Interviewer: How does a binder cover a greasy patch while satisfying the polar backbone groups on either side? That is the problem at this site on the bacterial acetolactate synthase small subunit, where nonpolar side chains lie between a helix and a strand edge.

The target sequence is: MSNFNSYYNTETIRQVISVVVLNEHNVLSRIVGLFSARGYNIDSLTVAPMAESQYSRMTIVTTGDKRVIDQIVKQLNKLIPVLKVNEHKDVIEKDTVLMKFSIENDLSDIDVIARAYHGSIQNVTNEAIIVSATDSSDRIMNFIKVMEKFNPLEVVRSGIVAMER

The starting minibinder, 70 residues long, is: SDEEDEEALRELREISREYQQAIYNNDDPAEQMRILQEHMEWLDDFLAEHESIPMPVSIHVTLDPKRFRQ

The two are predicted to dock like this:
Amino acid sequence: MSNFNSYYNTETIRQVISVVVLNEHNVLSRIVGLFSARGYNIDSLTVAPMAESQYSRMTIVTTGDKRVIDQIVKQLNKLIPVLKVNEHKDVIEKDTVLMKFSIENDLSDIDVIARAYHGSIQNVTNEAIIVSATDSSDRIMNFIKVMEKFNPLEVVRSGIVAMER
Amino acid sequence: SDEEDEEALRELREISREYQQAIYNNDDPAEQMRILQEHMEWLDDFLAEHESIPMPVSIHVTLDPKRFRQ
């Protein structure tokens, strides 16, 4: 070790975790409970039932202290209905947002920002402007934040899809 | 049957939307996690009782702390 400060260094990380579970009572809820018991939020959660099987895949995105996240992963591996836990290191992830704005907004201002976030205007009527953007979760969060000044009428997010390289 | 599968999928989507809306309408992170835990309890029971659900089906929940005030 280069210095002893690394023993006390707590690092906030963003971790994508996938869990394959048997479809049993109180399994997914116990998994969520491991996060909530430590005061941790889940940024994004996806559950996909597996066709013609009694398994589901749960994909969790969380942000927090690496040491606590490592403890949660260890606890996940101890749950009997949990068949597999993967901590993804190198993922491609995408999130899609649709935002609706009043037509009273400046269309060119919205268009410039949407293009900066790999998005575009999808629809314009005499009442509303609808934009979409697809990018990493962090960039979509920033996109929504920047667009707040236009007083969006509606925001709908798809949730995060992730695939390891 | 195909009709029973379609009704199950409709229920799954409707209940999931209700839970997501409840999370969206709440600014307290601890309460958001409590609602998510209730959602997962419902889903646990649903999946345990339905051995064969047609794919593709996915349930997406985002607990993004950024909320738009209307």

Designer: The binder lays its second helix across the patch and pairs a short strand with the target's. All effects on binding here, structures included, are model predictions with no assay behind them. Each trial is compared with the baseline, the best design so far.

Interviewer: What comes of the binder loop mutations M55F and L63N?

Designer: A large predicted loss. M55 only grazes the target's P49, while L63 makes a backbone hydrogen bond with the target's D43. The variant has no reliable placement, and this trial alone cannot separate the two mutations.

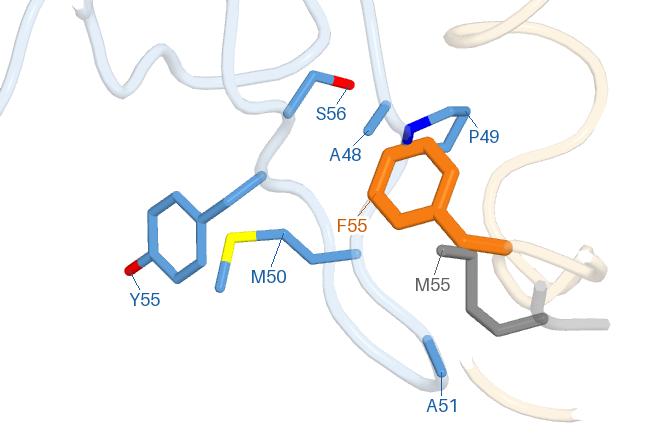
M55F laid onto the baseline pose, with the old side chain gray, the new one orange, and target residues including P49 and M50 blue. These views use one predicted model apiece and draw its polar contacts as dashes; the text counts only contacts that most of the models share.

Interviewer: And L43F in the second helix, with I59Y in the strand?

Designer: That ranks far lower. L43 rests against the target's L28 and V47, and I59 pairs with that valine's backbone. No dependable complex emerges with the aromatic replacements, possibly because one or both are too bulky.

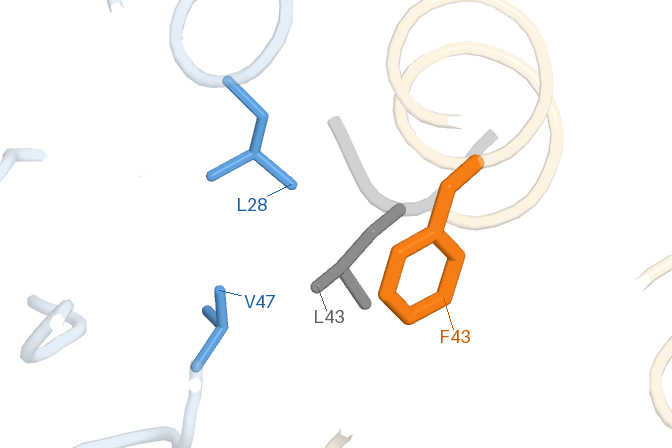
L43F beside target residues L28 and V47.

Interviewer: What does D44E do in the second helix?

Designer: Predicted affinity falls sharply. D44 hydrogen-bonds to the target backbone from N26 through S29, and to the side chain of that serine. This is the start of a helix, where free amide groups typically welcome a carboxylate. Glutamate keeps the charge but yields no trustworthy pose, suggesting that its extra carbon spoils the geometry.

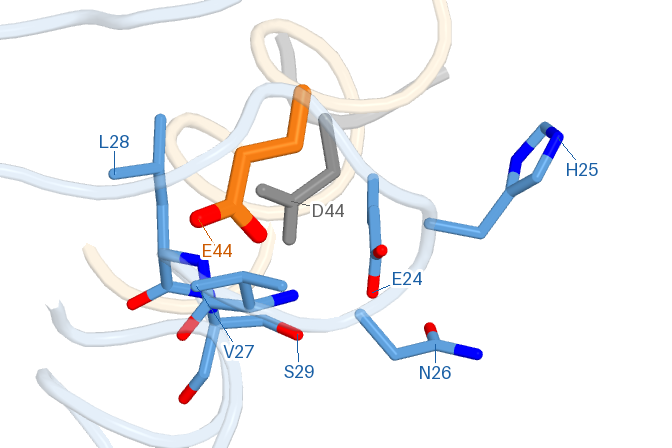
D44E overlaid on the baseline pose, with target residues E24 through S29.

Interviewer: How about T62H and L63Y, where the binder's strand runs into a loop?

Designer: The modelled interaction gets much weaker. In the baseline, T62 touches the target's R157, and L63 continues the backbone pairing. Larger rings might disturb that arrangement, but the variant's position is too uncertain to tell.

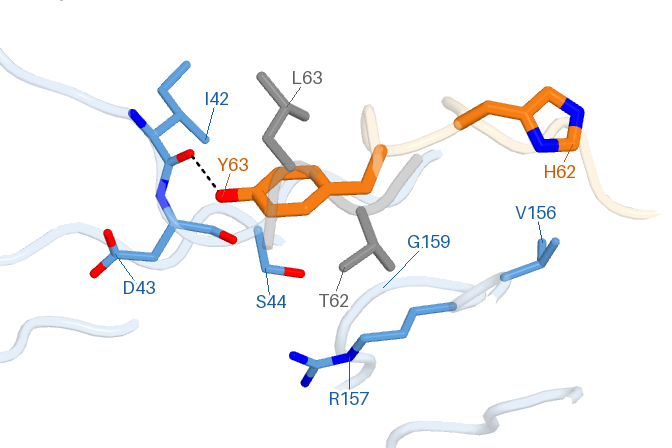
T62H and L63Y near target residues including D43, S44 and R157.

Interviewer: What happens with D44N?

Designer: It ranks lower. Asparagine keeps the bond to the target's N26 backbone but loses those to V27, L28 and S29. The binder shifts, drawing its L36 and M40 off the target's L45, and new contacts elsewhere do not compensate. Since asparagine is about the size of aspartate, I infer that this site wants the carboxylate as well as the short reach.

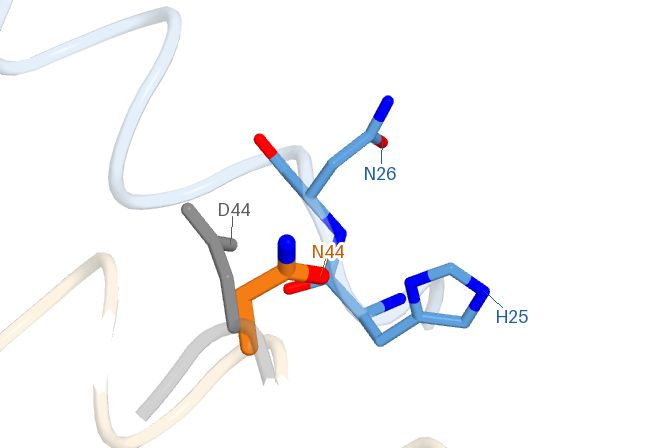
D44N by target residues H25 and N26, with the old binder laid onto the new pose.

Interviewer: And M33Q in the second helix, together with L63F?

Designer: They are expected to reduce affinity greatly. M33 nestles against the target's F35, S36, N41 and I42, a partly nonpolar surface that may suit glutamine less well. But the variant cannot be placed with confidence, and L63F could equally be responsible.

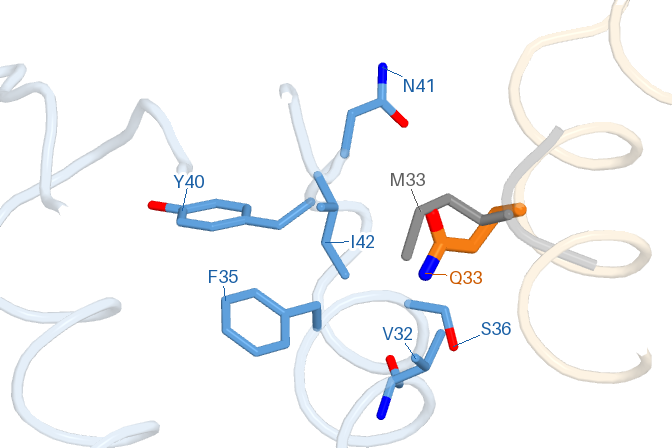
M33Q on the baseline pose, among target residues including F35, S36, N41 and I42.

Interviewer: What about E41D and E49Q, both in that helix?

Designer: Predicted affinity falls. Position 41 goes from touching the target's S29 to hydrogen-bonding with it, while position 49 has no lasting contact either way. Other contacts appear, but binder L36 loses target L45, L43 loses target V47, and D44 loses target H25. The new polar contacts may not repay that packing.

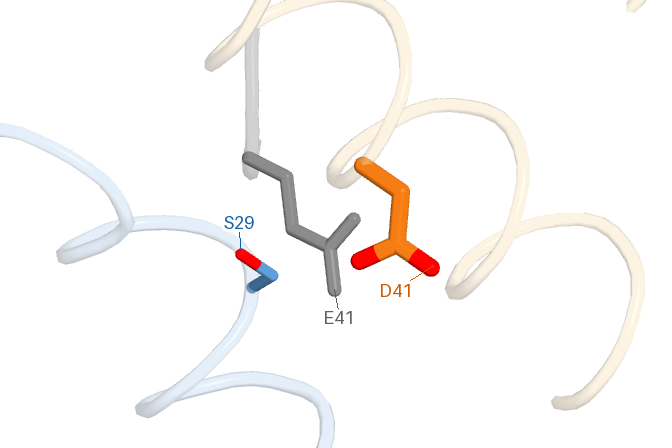
E41D next to the target's S29.

Interviewer: How does L43V fare with S58E, just before the binder's strand?

Designer: Far lower in the ranking, with no convincing pose. Valine may fall short of the target's L28 and V47, which leucine reaches. Alternatively, a charge may be unwelcome where S58 skims the target's T46, V47 and A48.

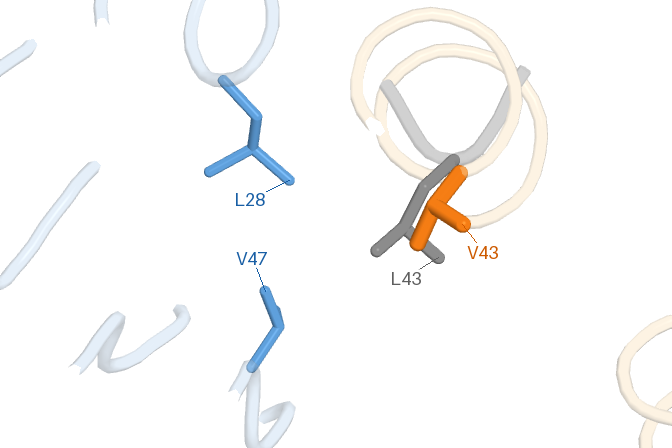
L43V superimposed on the baseline pose, with target residues L28 and V47.

Interviewer: And L63N by itself?

Designer: A large predicted loss, so it needs no help from M55F to leave the binder without a clear placement. Leucine's bond to the target's D43 uses backbone atoms that asparagine also has, so that contact doesn't explain the result. Perhaps leucine helps hold the strand's end in shape.

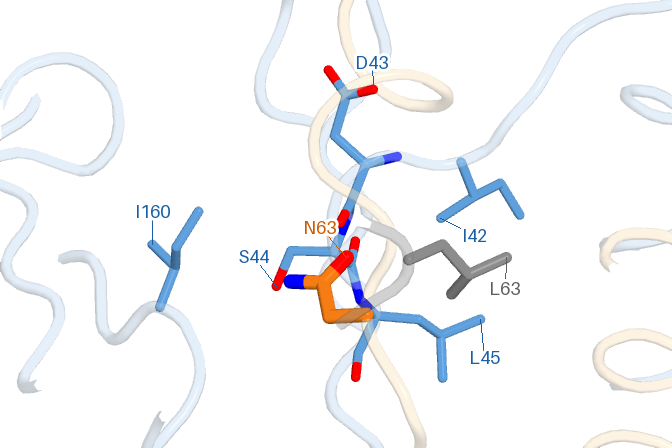
L63N on the baseline pose, near target residues I42 through L45 and I160.

Interviewer: What if D44N comes with M55F?

Designer: The modelled interaction weakens. In a shifted pose, F55 lies against the target's N23, E24, V27 and L28, and its backbone bonds to that N23. Yet N44 again bonds only to the target's N26, and binder L43 loses target L28. The added contacts apparently cannot replace what aspartate provides.

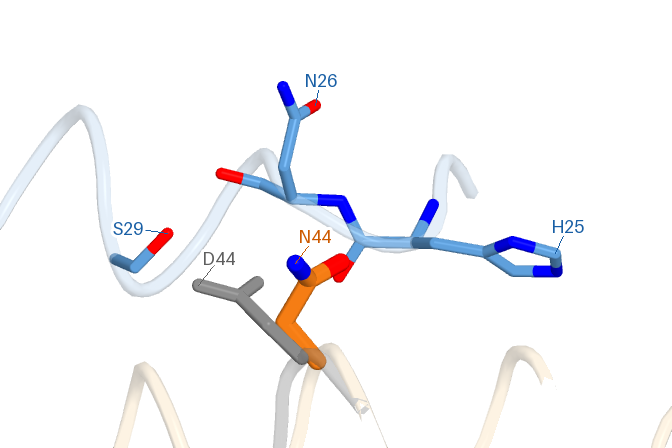
D44N with target residues H25, N26 and S29, the old binder overlaid on the new pose.

Interviewer: And the loop mutations E51D and M55D?

Designer: Predicted affinity drops steeply, and no credible complex is found. E51 only brushes the target's S53, as M55 does its P49, so lost contacts explain little. Placing a charge near that nonpolar proline is one possible cost.

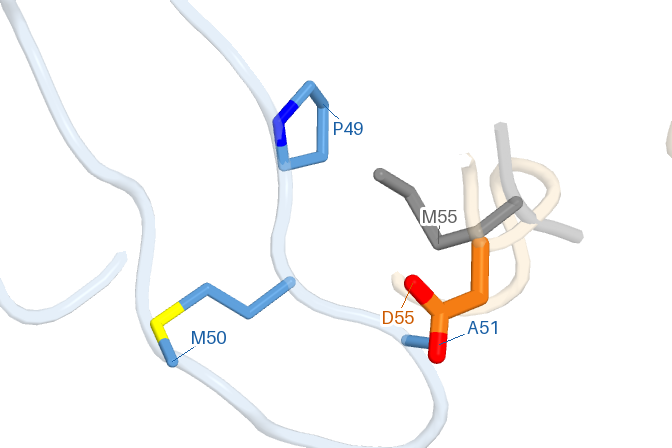
M55D laid onto the baseline pose, beside target residues P49, M50 and A51.

Interviewer: What do E51R and S58T do?

Designer: They rank higher, and both enter the baseline. R51 lightly touches the target's N23 and Q54 as well as S53, while T58 skims the same target stretch as serine, T46 to A48. Threonine's branching may favor an extended backbone beside the strand, but the contacts offer no clear cause, and neither mutation is isolated.

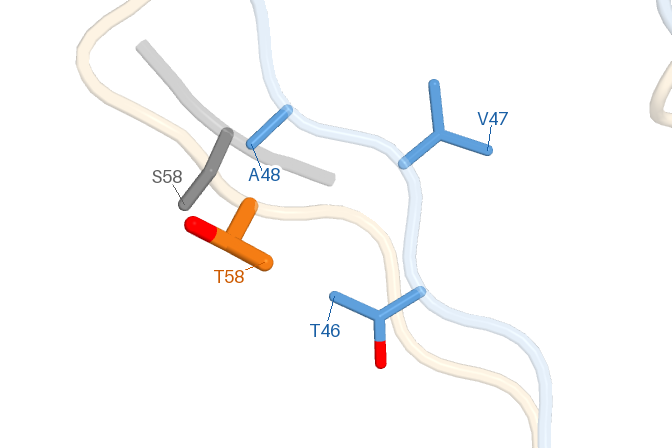
S58T alongside target residues T46, V47 and A48.

Interviewer: From there, what about M40V in the second helix and F68T in the tail?

Designer: That pair is expected to reduce affinity. Valine retains methionine's contacts with the target's L28, S29 and V32, but misses L45. Position 68 has no persistent contact in this baseline or the variant. The shorter reach at 40 is a plausible cause, though F68T may contribute.

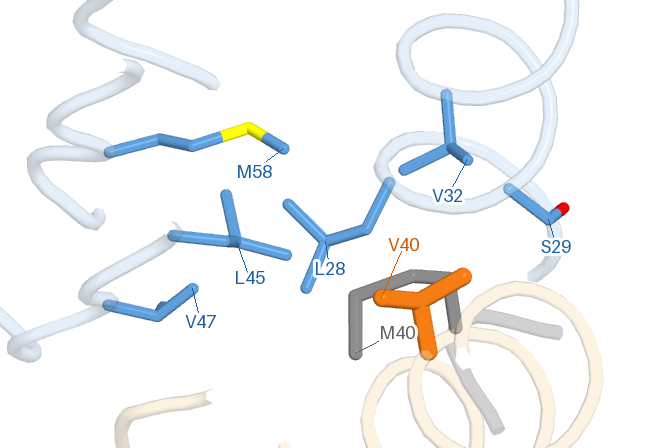
M40V among target residues including L28, S29, V32 and L45.

Interviewer: And Q37M with D44Y, both in the second helix?

Designer: The modelled interaction becomes far weaker, with no settled pose. Methionine cannot reproduce Q37's hydrogen bond to the target's S29 backbone, and tyrosine puts a large neutral ring where aspartate meets the start of the target helix. Either could be costly.

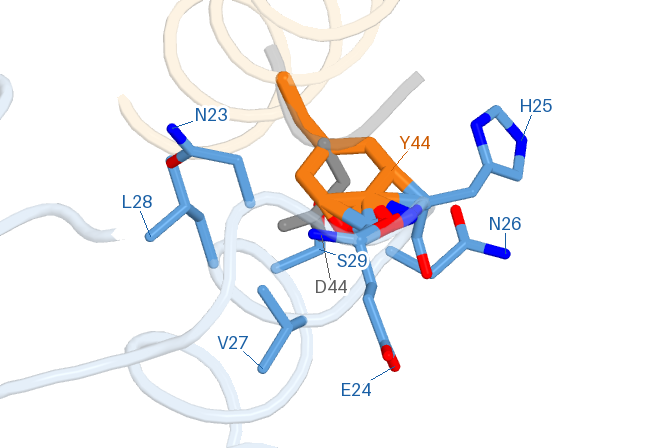
D44Y with target residues N23 through S29.

Interviewer: What does A48V do, toward the end of the binder's second helix?

Designer: Predicted affinity rises, and V48 joins R51 and T58 in the baseline. Both alanine and valine sit against the target's E24 and H25. With the partners unchanged, the gain may come from valine covering them more fully.

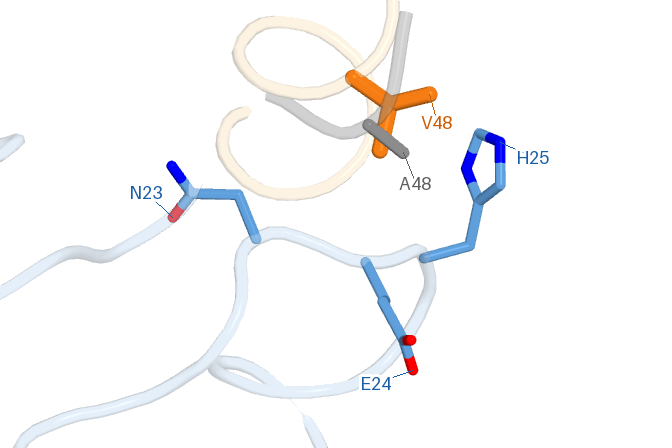
A48V beside target residues N23, E24 and H25.

Interviewer: How about L43Q with D44E?

Designer: A large predicted loss, again without a reliable placement. Glutamine brings a polar group to where leucine meets the target's L28 and V47. However, D44E alone is very costly in the starting design, so this says little about L43Q itself.

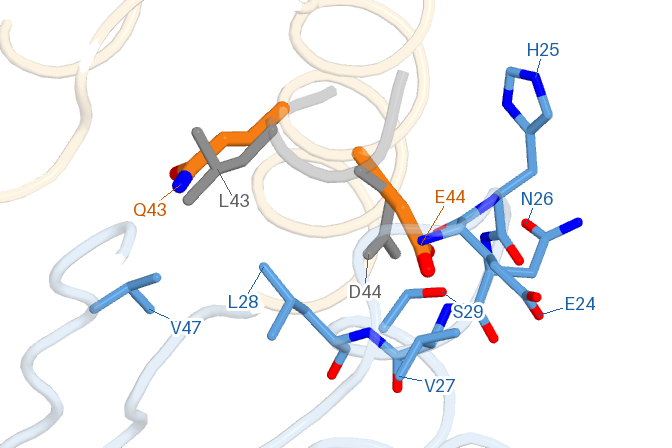
L43Q and D44E on the baseline pose, with target residues E24 through S29 and V47.

Interviewer: And L47A in the second helix, with V57I in the following loop?

Designer: The design ranks far lower, although the contacts hardly change. Binder position 47 still touches the target's N23, and position 57 still grazes the target's V47, A48 and P49. Leucine's bulk might support local packing, but that is conjecture.

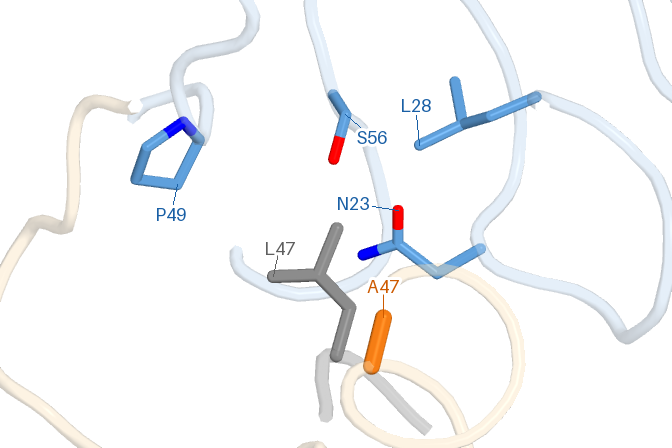
L47A near target residues N23, L28, P49 and S56.

Interviewer: What comes of I53V and M55I in that loop?

Designer: The modelled interaction gets stronger, and both are kept. M55 has no stable target contact in this baseline, whereas I55 settles against the target's P49. Position 53 makes no steady contact before or after. Nonpolar packing on the proline ring is a reasonable explanation, though V53 could help by shaping the loop.

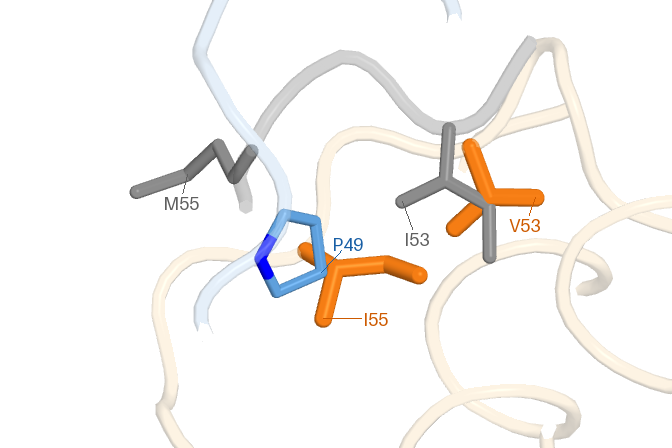
I53V and M55I with the target's P49, the old binder laid onto the new pose.

Interviewer: And I15T in the first helix, with K66E in the tail?

Designer: Predicted affinity falls a long way, and the pose is uncertain. I15 has no regular target contact and K66 merely brushes the target's M141, so the interface gives no clear explanation. An effect on the binder's own fold is possible.

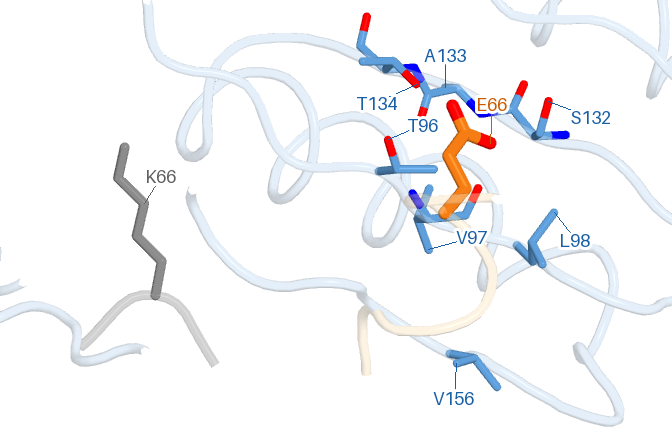
K66E on the baseline pose, near target residues including T96, L98, T134 and V156.

Interviewer: Which design stands highest overall?

Designer: The one carrying A48V, E51R, I53V, M55I and S58T. It ranks far above the start, with a confidently predicted interface.

Its sequence is: SDEEDEEALRELREISREYQQAIYNNDDPAEQMRILQEHMEWLDDFLVEHRSVPIPVTIHVTLDPKRFRQ

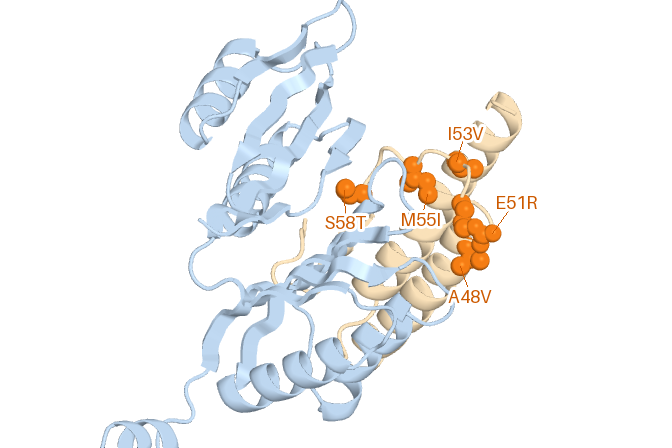
The final complex, with the target pale blue, the binder pale orange, and side chains that differ from the start as orange spheres.

Interviewer: So what does this target want from a binder?

Designer: The predictions favor aspartate at binder position 44, capping the start of the target helix; both longer glutamate and neutral asparagine rank lower. Beside it, they favor retaining the nonpolar face of M33, L36, M40 and L43 over the target's L28, V32, I42, L45 and V47, with hydrogen bonds from binder Q37 and D45. The binder's I59, V61 and L63 pair with the target strand through their backbones.

At the rim, the predictions favor valine at 48 against the target's E24 and H25. Isoleucine at 55 on the target's P49 and threonine at 58 on its A48 also belong to the best design, though each shares credit with a partner mutation.

They argue against replacing the binder's D44 or L63. More tentatively, since the evidence comes from paired mutations, they disfavor shortening binder residues 40, 43 or 47, adding aromatic bulk at 43 or 59, and making the nonpolar face more polar.